Q: The target is a SUKH-3 domain containing protein from an unclassified Achromobacter.

Target sequence: MSGVPDSIVALLREAGWQAPPDDGARDPAGERLLASLAGLSLGKTGAGRETAASDVAFYERPCEPDEDESLEGLPWRGRTGPLRAVADAHHNHMIVLLDAAGAAYVYTVPDGKLYRLGASLGEALERLLLGIGYGPAIDEDD

Starting binder: RYRVLEPIPLPENVFAEVRPADDPEARPVIVQITREQFRRLDALARRYPEVFPDFDPARFRVSLDNVIVR

This is the structural model for those sequences.
């Protein structure tokens, strides 16, 4: 499987997504999935299942951990470890981030909050694209 | 007076991207709005979809006189 919930596969394919080959290789941090999403713009903003649905626009090249110096000062580093930005969401008002294990977060720029959306990018995409609740904001360091 | 370009309903707070109504060339700014203001904007967009098909408030006359800026 591609690591993408069935509920969003059609939405991804409508945006031009080509699922990575299923050759049995493991993808524990989601790097093959991330590479397959490079440069794609997914979904639209609007009403969602529990909260507003968001669009997601992936950056052109896969990010490496710690490549984005603007993220080094975020006040969650002790809880999440290093995070790397991989996409903008909700017309660039939110940033999608991954940790070293492939867990996915979203940072909401206007109010400066961070949410853990799931253990994988696929789970996070489901929440963002369908408007499934993000859960509580993560407490800051201190 | 501001025209609302886009509501930004985040999990804990609601914001709107706005522009001064008398200056369509101005750079948009983001302001916090109340959930009641958001419901009013959402209801107007649903009622007049031909005018506001993508929540583009520049196509309808909604004053932000009732918007609470935080």
């Amino acid at each position: 499987m591609s690591g993408v919930p069935d509920s969003i596969v059609a939405l991804l394919r409508e945006a031009g997504w080509q699922a990575p080959p299923d050759d049995g290789a493991r993808d524990p941090a989601g790097e093959r999935l991330l590479a397959s999403l490079a440069g794609l713009s997914l979904g639209k903003t609007g009403a969602g299942r529990e909260t507003a649905a968001s669009d997601v626009a992936f950056y052109e090249r896969p990010c490496e951990p710690d490549e984005d110096e603007s993220l080094e000062g975020l006040p969650w580093r002790g809880r999440t470890g290093p995070l790397r930005a991989v996409a903008d969401a909700h017309h660039n008002h939110m940033i999608v981030l991954l940790d070293a294990a492939g867990a996915a977060y979203v940072y909401t720029v206007p109010d400066g909050k961070l949410y853990r959306l799931g253990a994988s990018l696929g789970e996070a995409l489901e929440r963002l694209l369908l408007g499934i609740g993000y859960g509580p904001a993560i407490d800051e360091d201190d | 007076r501001y025209r609302v370009l886009e509501p930004i309903p985040l999990p804990e707070n609601v914001f709107a991207e706005v522009r001064p109504a008398d200056d369509p060339e101005a750079r948009p700014v983001i302001v916090q709005i109340t959930r009641e203001q958001f419901r009013r904007l959402d209801a107007l967009a649903r009622r007049y979809p031909e005018v506001f098909p993508d929540f583009d408030p520049a196509r309808f006359r909604v004053s932000l006189d009732n918007v609470i800026v935080r």

A: Every structure and binding outcome here is a prediction from modeling, not a measurement.

Q: Briefly, what does L10→I/P11→A/F15→Y in the binder do to binding?

A: It is predicted to impair it. In the starting design, L10 sits against target M94, T108 and P110, P11 against Y115 and Y134, and F15 against P110 and D111. The candidate has no reliable placement. Branching nearer the backbone at 10 or an added hydroxyl at 15 may spoil the fit.

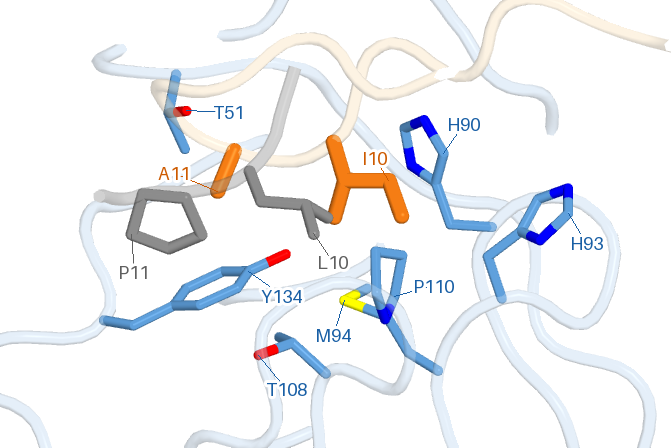
L10→I and P11→A near target M94, T108, P110 and Y134, with old side chains gray, new ones orange and target residues blue. Each close-up shows one of several predicted models, with close polar atoms joined by dashes; the discussion ignores those that don't recur across predictions.

Q: Does I8→M/P9→D/F15→M make the association less stable?

A: Yes, far less, by prediction. On the binder's first strand, I8 rests on target H93, while P9 only grazes A52 and H90. No clear pose survives. Flexible methionines may be poor replacements for the firmer shapes of I8 and F15.

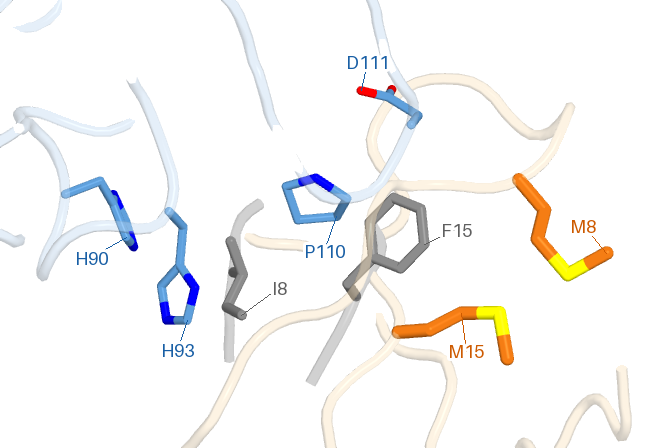
F15→M and I8→M overlaid on the earlier pose, near target H93, P110 and D111.

Q: Is P9→K/L10→R/F15→R worth synthesizing for tighter binding?

A: No, it probably binds much worse, and the model cannot place it confidently. Binder L10 and F15 both cover target P110, a nonpolar surface that likely suits charged side chains poorly.

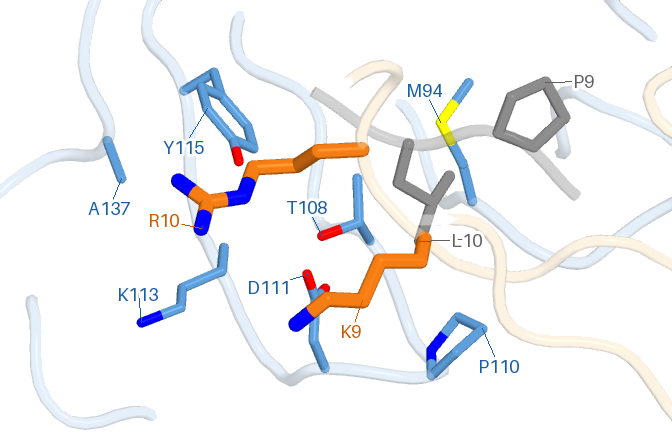
L10→R and P9→K overlaid on the earlier pose, near target M94, T108 and P110.

Q: How does E12→N/E17→R/R46→A affect binding?

A: The prediction is weaker binding, with an uncertain pose. Binder loop residue E12 forms a salt bridge with target K113, which neutral asparagine cannot keep. That may contribute, since E17 only brushes target H93 and helix residue R46 has no steady contact.

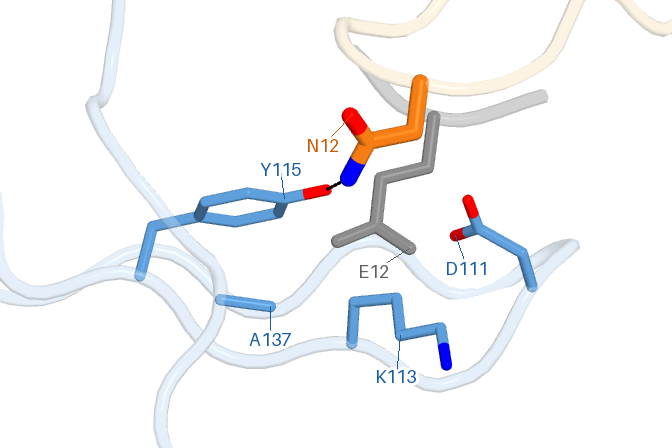
E12→N near target K113 and Y115.

Q: Does E6→R/I8→L/R46→K destabilize the complex?

A: Yes, it is predicted to be less stable, with no settled arrangement. Binder E6 packs against target H91 and hydrogen-bonds to it, and arginine reverses its charge. That seems a likelier cause than the conservative substitutions at 8 and 46.

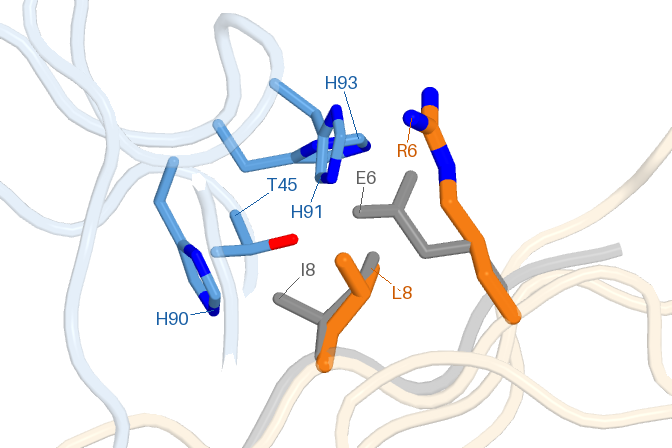
E6→R and I8→L near target H91 and H93.

Q: Would E6→K/N13→V/E17→D be worth making?

A: No, expect much weaker binding. The pose is unresolved, but the chemistry suggests two losses: lysine cannot accept a hydrogen bond from target H91, and valine lacks the amide with which N13, on the binder's second strand, bonds to target D111.

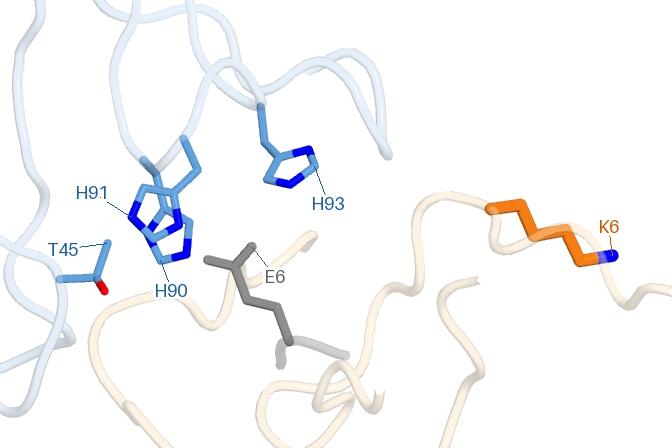
E6→K overlaid on the earlier pose, near target H90 and H91.

Q: What about P9→Q/F60→P and binding?

A: Predicted binding improves, and this replaces the start as the best design so far. Where P9 only grazed the target, the longer Q9 packs against A52. Binder loop position 60 has no steady contact before or after. The new packing is a plausible cause, though neither substitution appears alone.

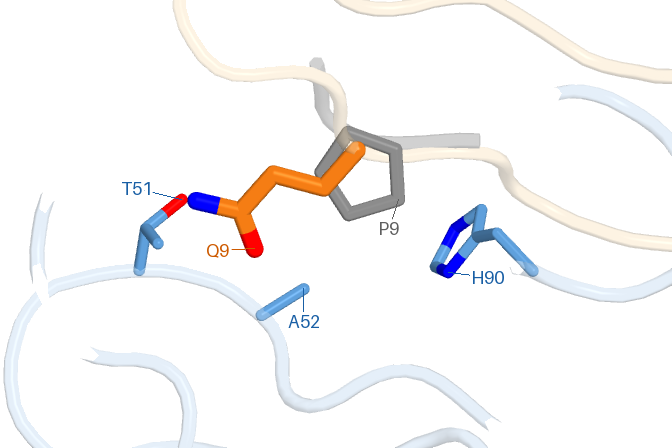
P9→Q near target T51, A52 and H90.

Q: On that design, does Q9→T/P11→K/E12→N weaken the association?

A: Yes, greatly in the model, which finds no trustworthy pose. Threonine may be too short to reach target A52, lysine puts a charge where P11 meets two target tyrosines, and asparagine gives up the charge pairing with K113.

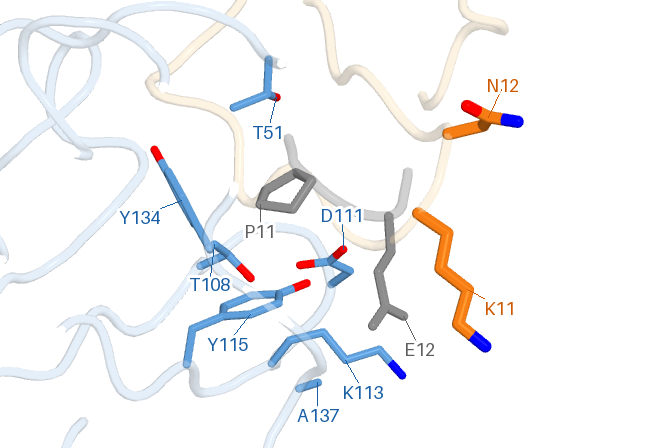
E12→N and P11→K overlaid on the earlier pose, near target K113, Y115 and Y134.

Q: Should I synthesize I8→K/L10→S for tighter binding?

A: No, it likely binds far worse, and its position is uncertain. Two hydrophobic strand residues become polar, presumably sacrificing the packing on target H93, M94, T108 and P110.

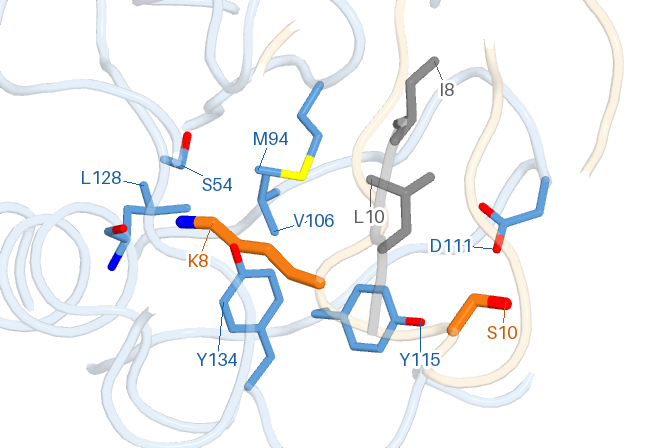
I8→K and L10→S overlaid on the earlier pose, with target M94, V106 and Y115.

Q: In brief, the effect of L10→G/R35→D?

A: A large predicted loss of binding, with no dependable pose. Binder helix residue R35 has no steady target contact, so suspicion falls on glycine, which leaves no side chain to cover target M94, T108 and P110.

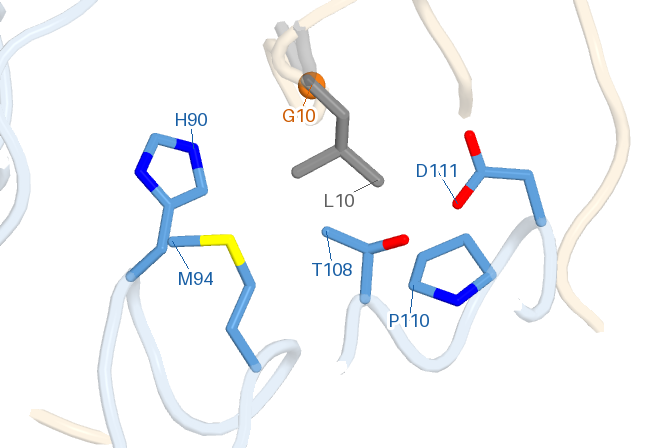
L10→G near target M94, T108 and P110.

Q: Is the complex less stable with E6→S/Q9→T/F15→W?

A: Yes, the computed stability falls sharply, and the docking is unclear. Serine and threonine may fall short of target H91 and A52, while tryptophan may be too bulky beside P110 and D111.

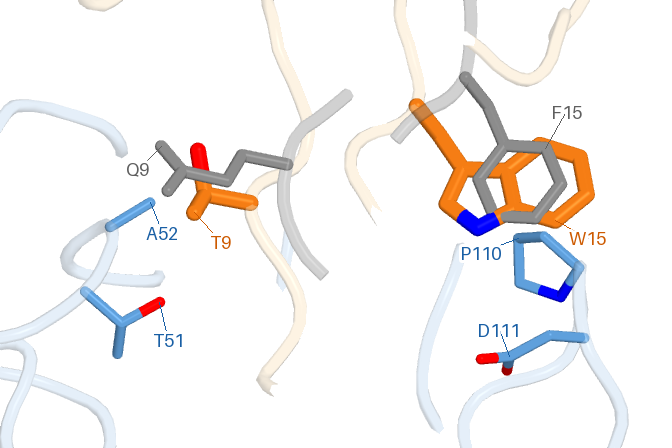
Q9→T and F15→W near target A52, P110 and D111.

Q: Does E6→K/I8→Q/N13→L merit synthesis?

A: No, predicted binding is far worse, without a convincing pose. The substitutions plausibly disturb both hydrogen bonds, to target H91 and D111, and put a polar group against H93, where isoleucine was packing.

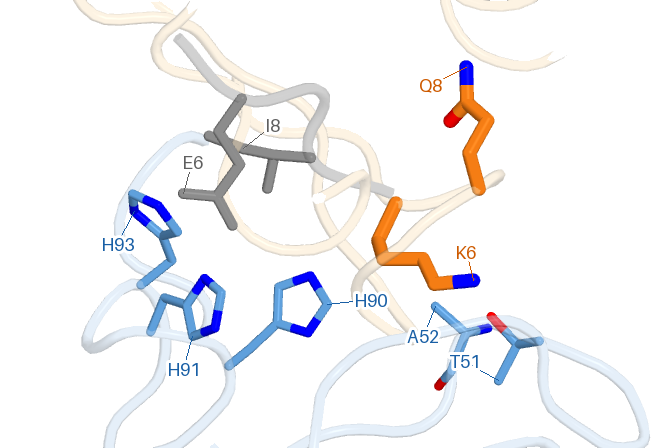
E6→K and I8→Q overlaid on the earlier pose, near target H91 and H93.

Q: What happens to binding with I8→L/L10→P?

A: It is predicted to suffer badly, and no firm placement emerges. Leucine keeps position 8 hydrophobic, but proline at 10 removes the leucine's reach toward target M94 and may distort the binder's strand.

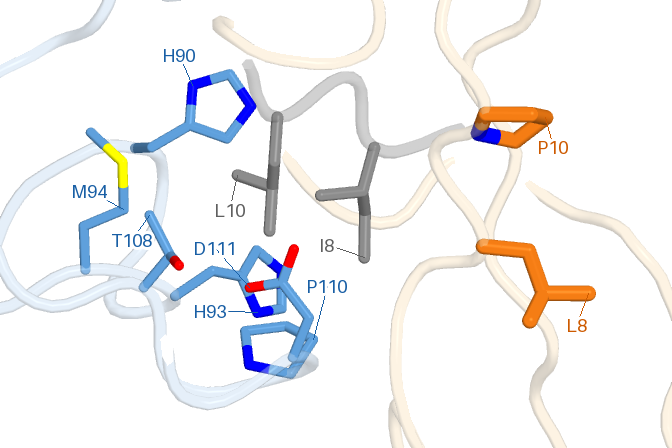
L10→P and I8→L overlaid on the earlier pose, near target H93, M94 and P110.

Q: Does I8→L/P11→G/F38→Y make the association less stable?

A: No, it is predicted to become more stable, making this the best design so far. L8 keeps the packing on target H93. G11 only skims T51, Y115 and Y134, and binder helix residue Y38 now brushes A52.

The pose shifts. Binder Q9 trades its packing on A52 for packing on T51 and hydrogen bonds to T51 and the A52 backbone, while E12 loses its salt bridge to K113. Glycine's flexibility may allow this resettling, though its share is not isolated. L8 is tolerated here, so its partners were probably the earlier problem.

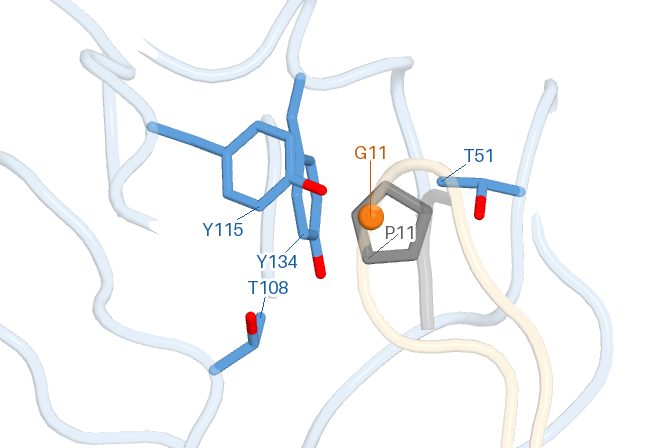
P11→G near target T51, Y115 and Y134.

Q: Building on that, is E6→D/G11→H/I30→Y worth making?

A: No, it probably binds much worse, and the model gives no secure pose. Aspartate keeps the charge but may not reach target H91. Histidine could crowd the loop at 11, and tyrosine may not fit where I30, on the binder's third strand, meets target H93 and P110.

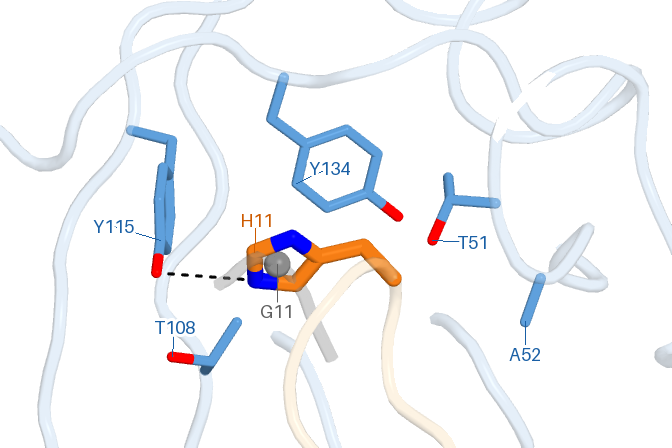
G11→H near target T51, Y115 and Y134.

Q: Briefly, E12→P/Y38→H/L64→I and binding?

A: The modeled binding is greatly impaired. Binder E12 packs on target Y115 and P136 and makes a backbone hydrogen bond to Y115. P12 retains only the Y115 packing, perhaps because proline has no backbone NH. H38 loses the light touch on A52, and position 64 has no steady contact either way.

In the shifted pose, Q9 packs on target A52, the G11 backbone bonds to T51 and N13 bonds to Y115, but these gains apparently do not compensate.

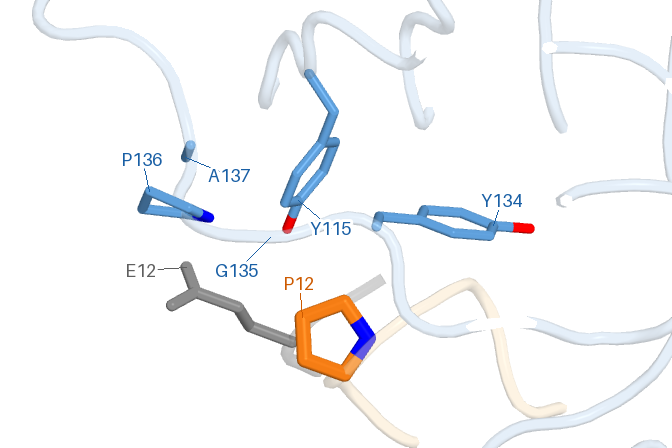
E12→P near target Y115 and P136.

Q: Does I30→V/T34→E/P53→V destabilize the association?

A: No, the prediction is a far more stable complex, and all three substitutions carry forward. The smaller V30 keeps its packing on target P110 but leaves H93. Binder positions 34, in a loop, and 53, in a strand, have no steady target contact before or after. The contacts do not explain this gain.

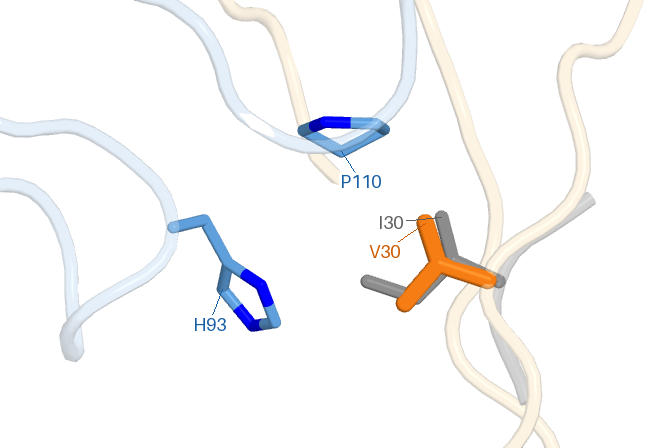
I30→V near target H93 and P110.

Q: Which design is best overall?

A: That candidate, which has a confidently modeled interface and is predicted to bind far better than the start. It carries I8→L/P9→Q/P11→G/I30→V/T34→E/F38→Y/P53→V/F60→P.

Final binder: RYRVLEPLQLGENVFAEVRPADDPEARPVVVQIEREQYRRLDALARRYPEVFVDFDPARPRVSLDNVIVR

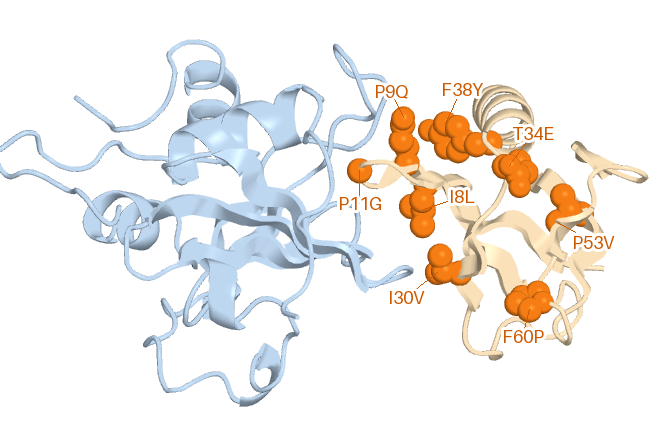
The whole final complex, with the target pale blue, the binder pale orange and side chains that differ from the start as orange spheres.

Q: What does this target want from a binder?

A: The predictions favor a hydrophobic center. Binder L10 packs against target H90, H93, M94, T108 and P110, supported by an aliphatic residue at 8 on H93, F15 on P110 and D111, and a compact valine at 30 on P110.

Around it, they favor polar partners: binder E6 for target H91, Q9 for T51 and the A52 backbone, and N13 for D111. Glycine suits the loop at 11, beside E12, whose backbone bonds to Y115.

They disfavor replacing E6, L10, N13 or F15, polar residues at 8, large side chains at 11 or 30, and asparagine or proline at 12. Every candidate combines substitutions, so each single-position preference remains an inference.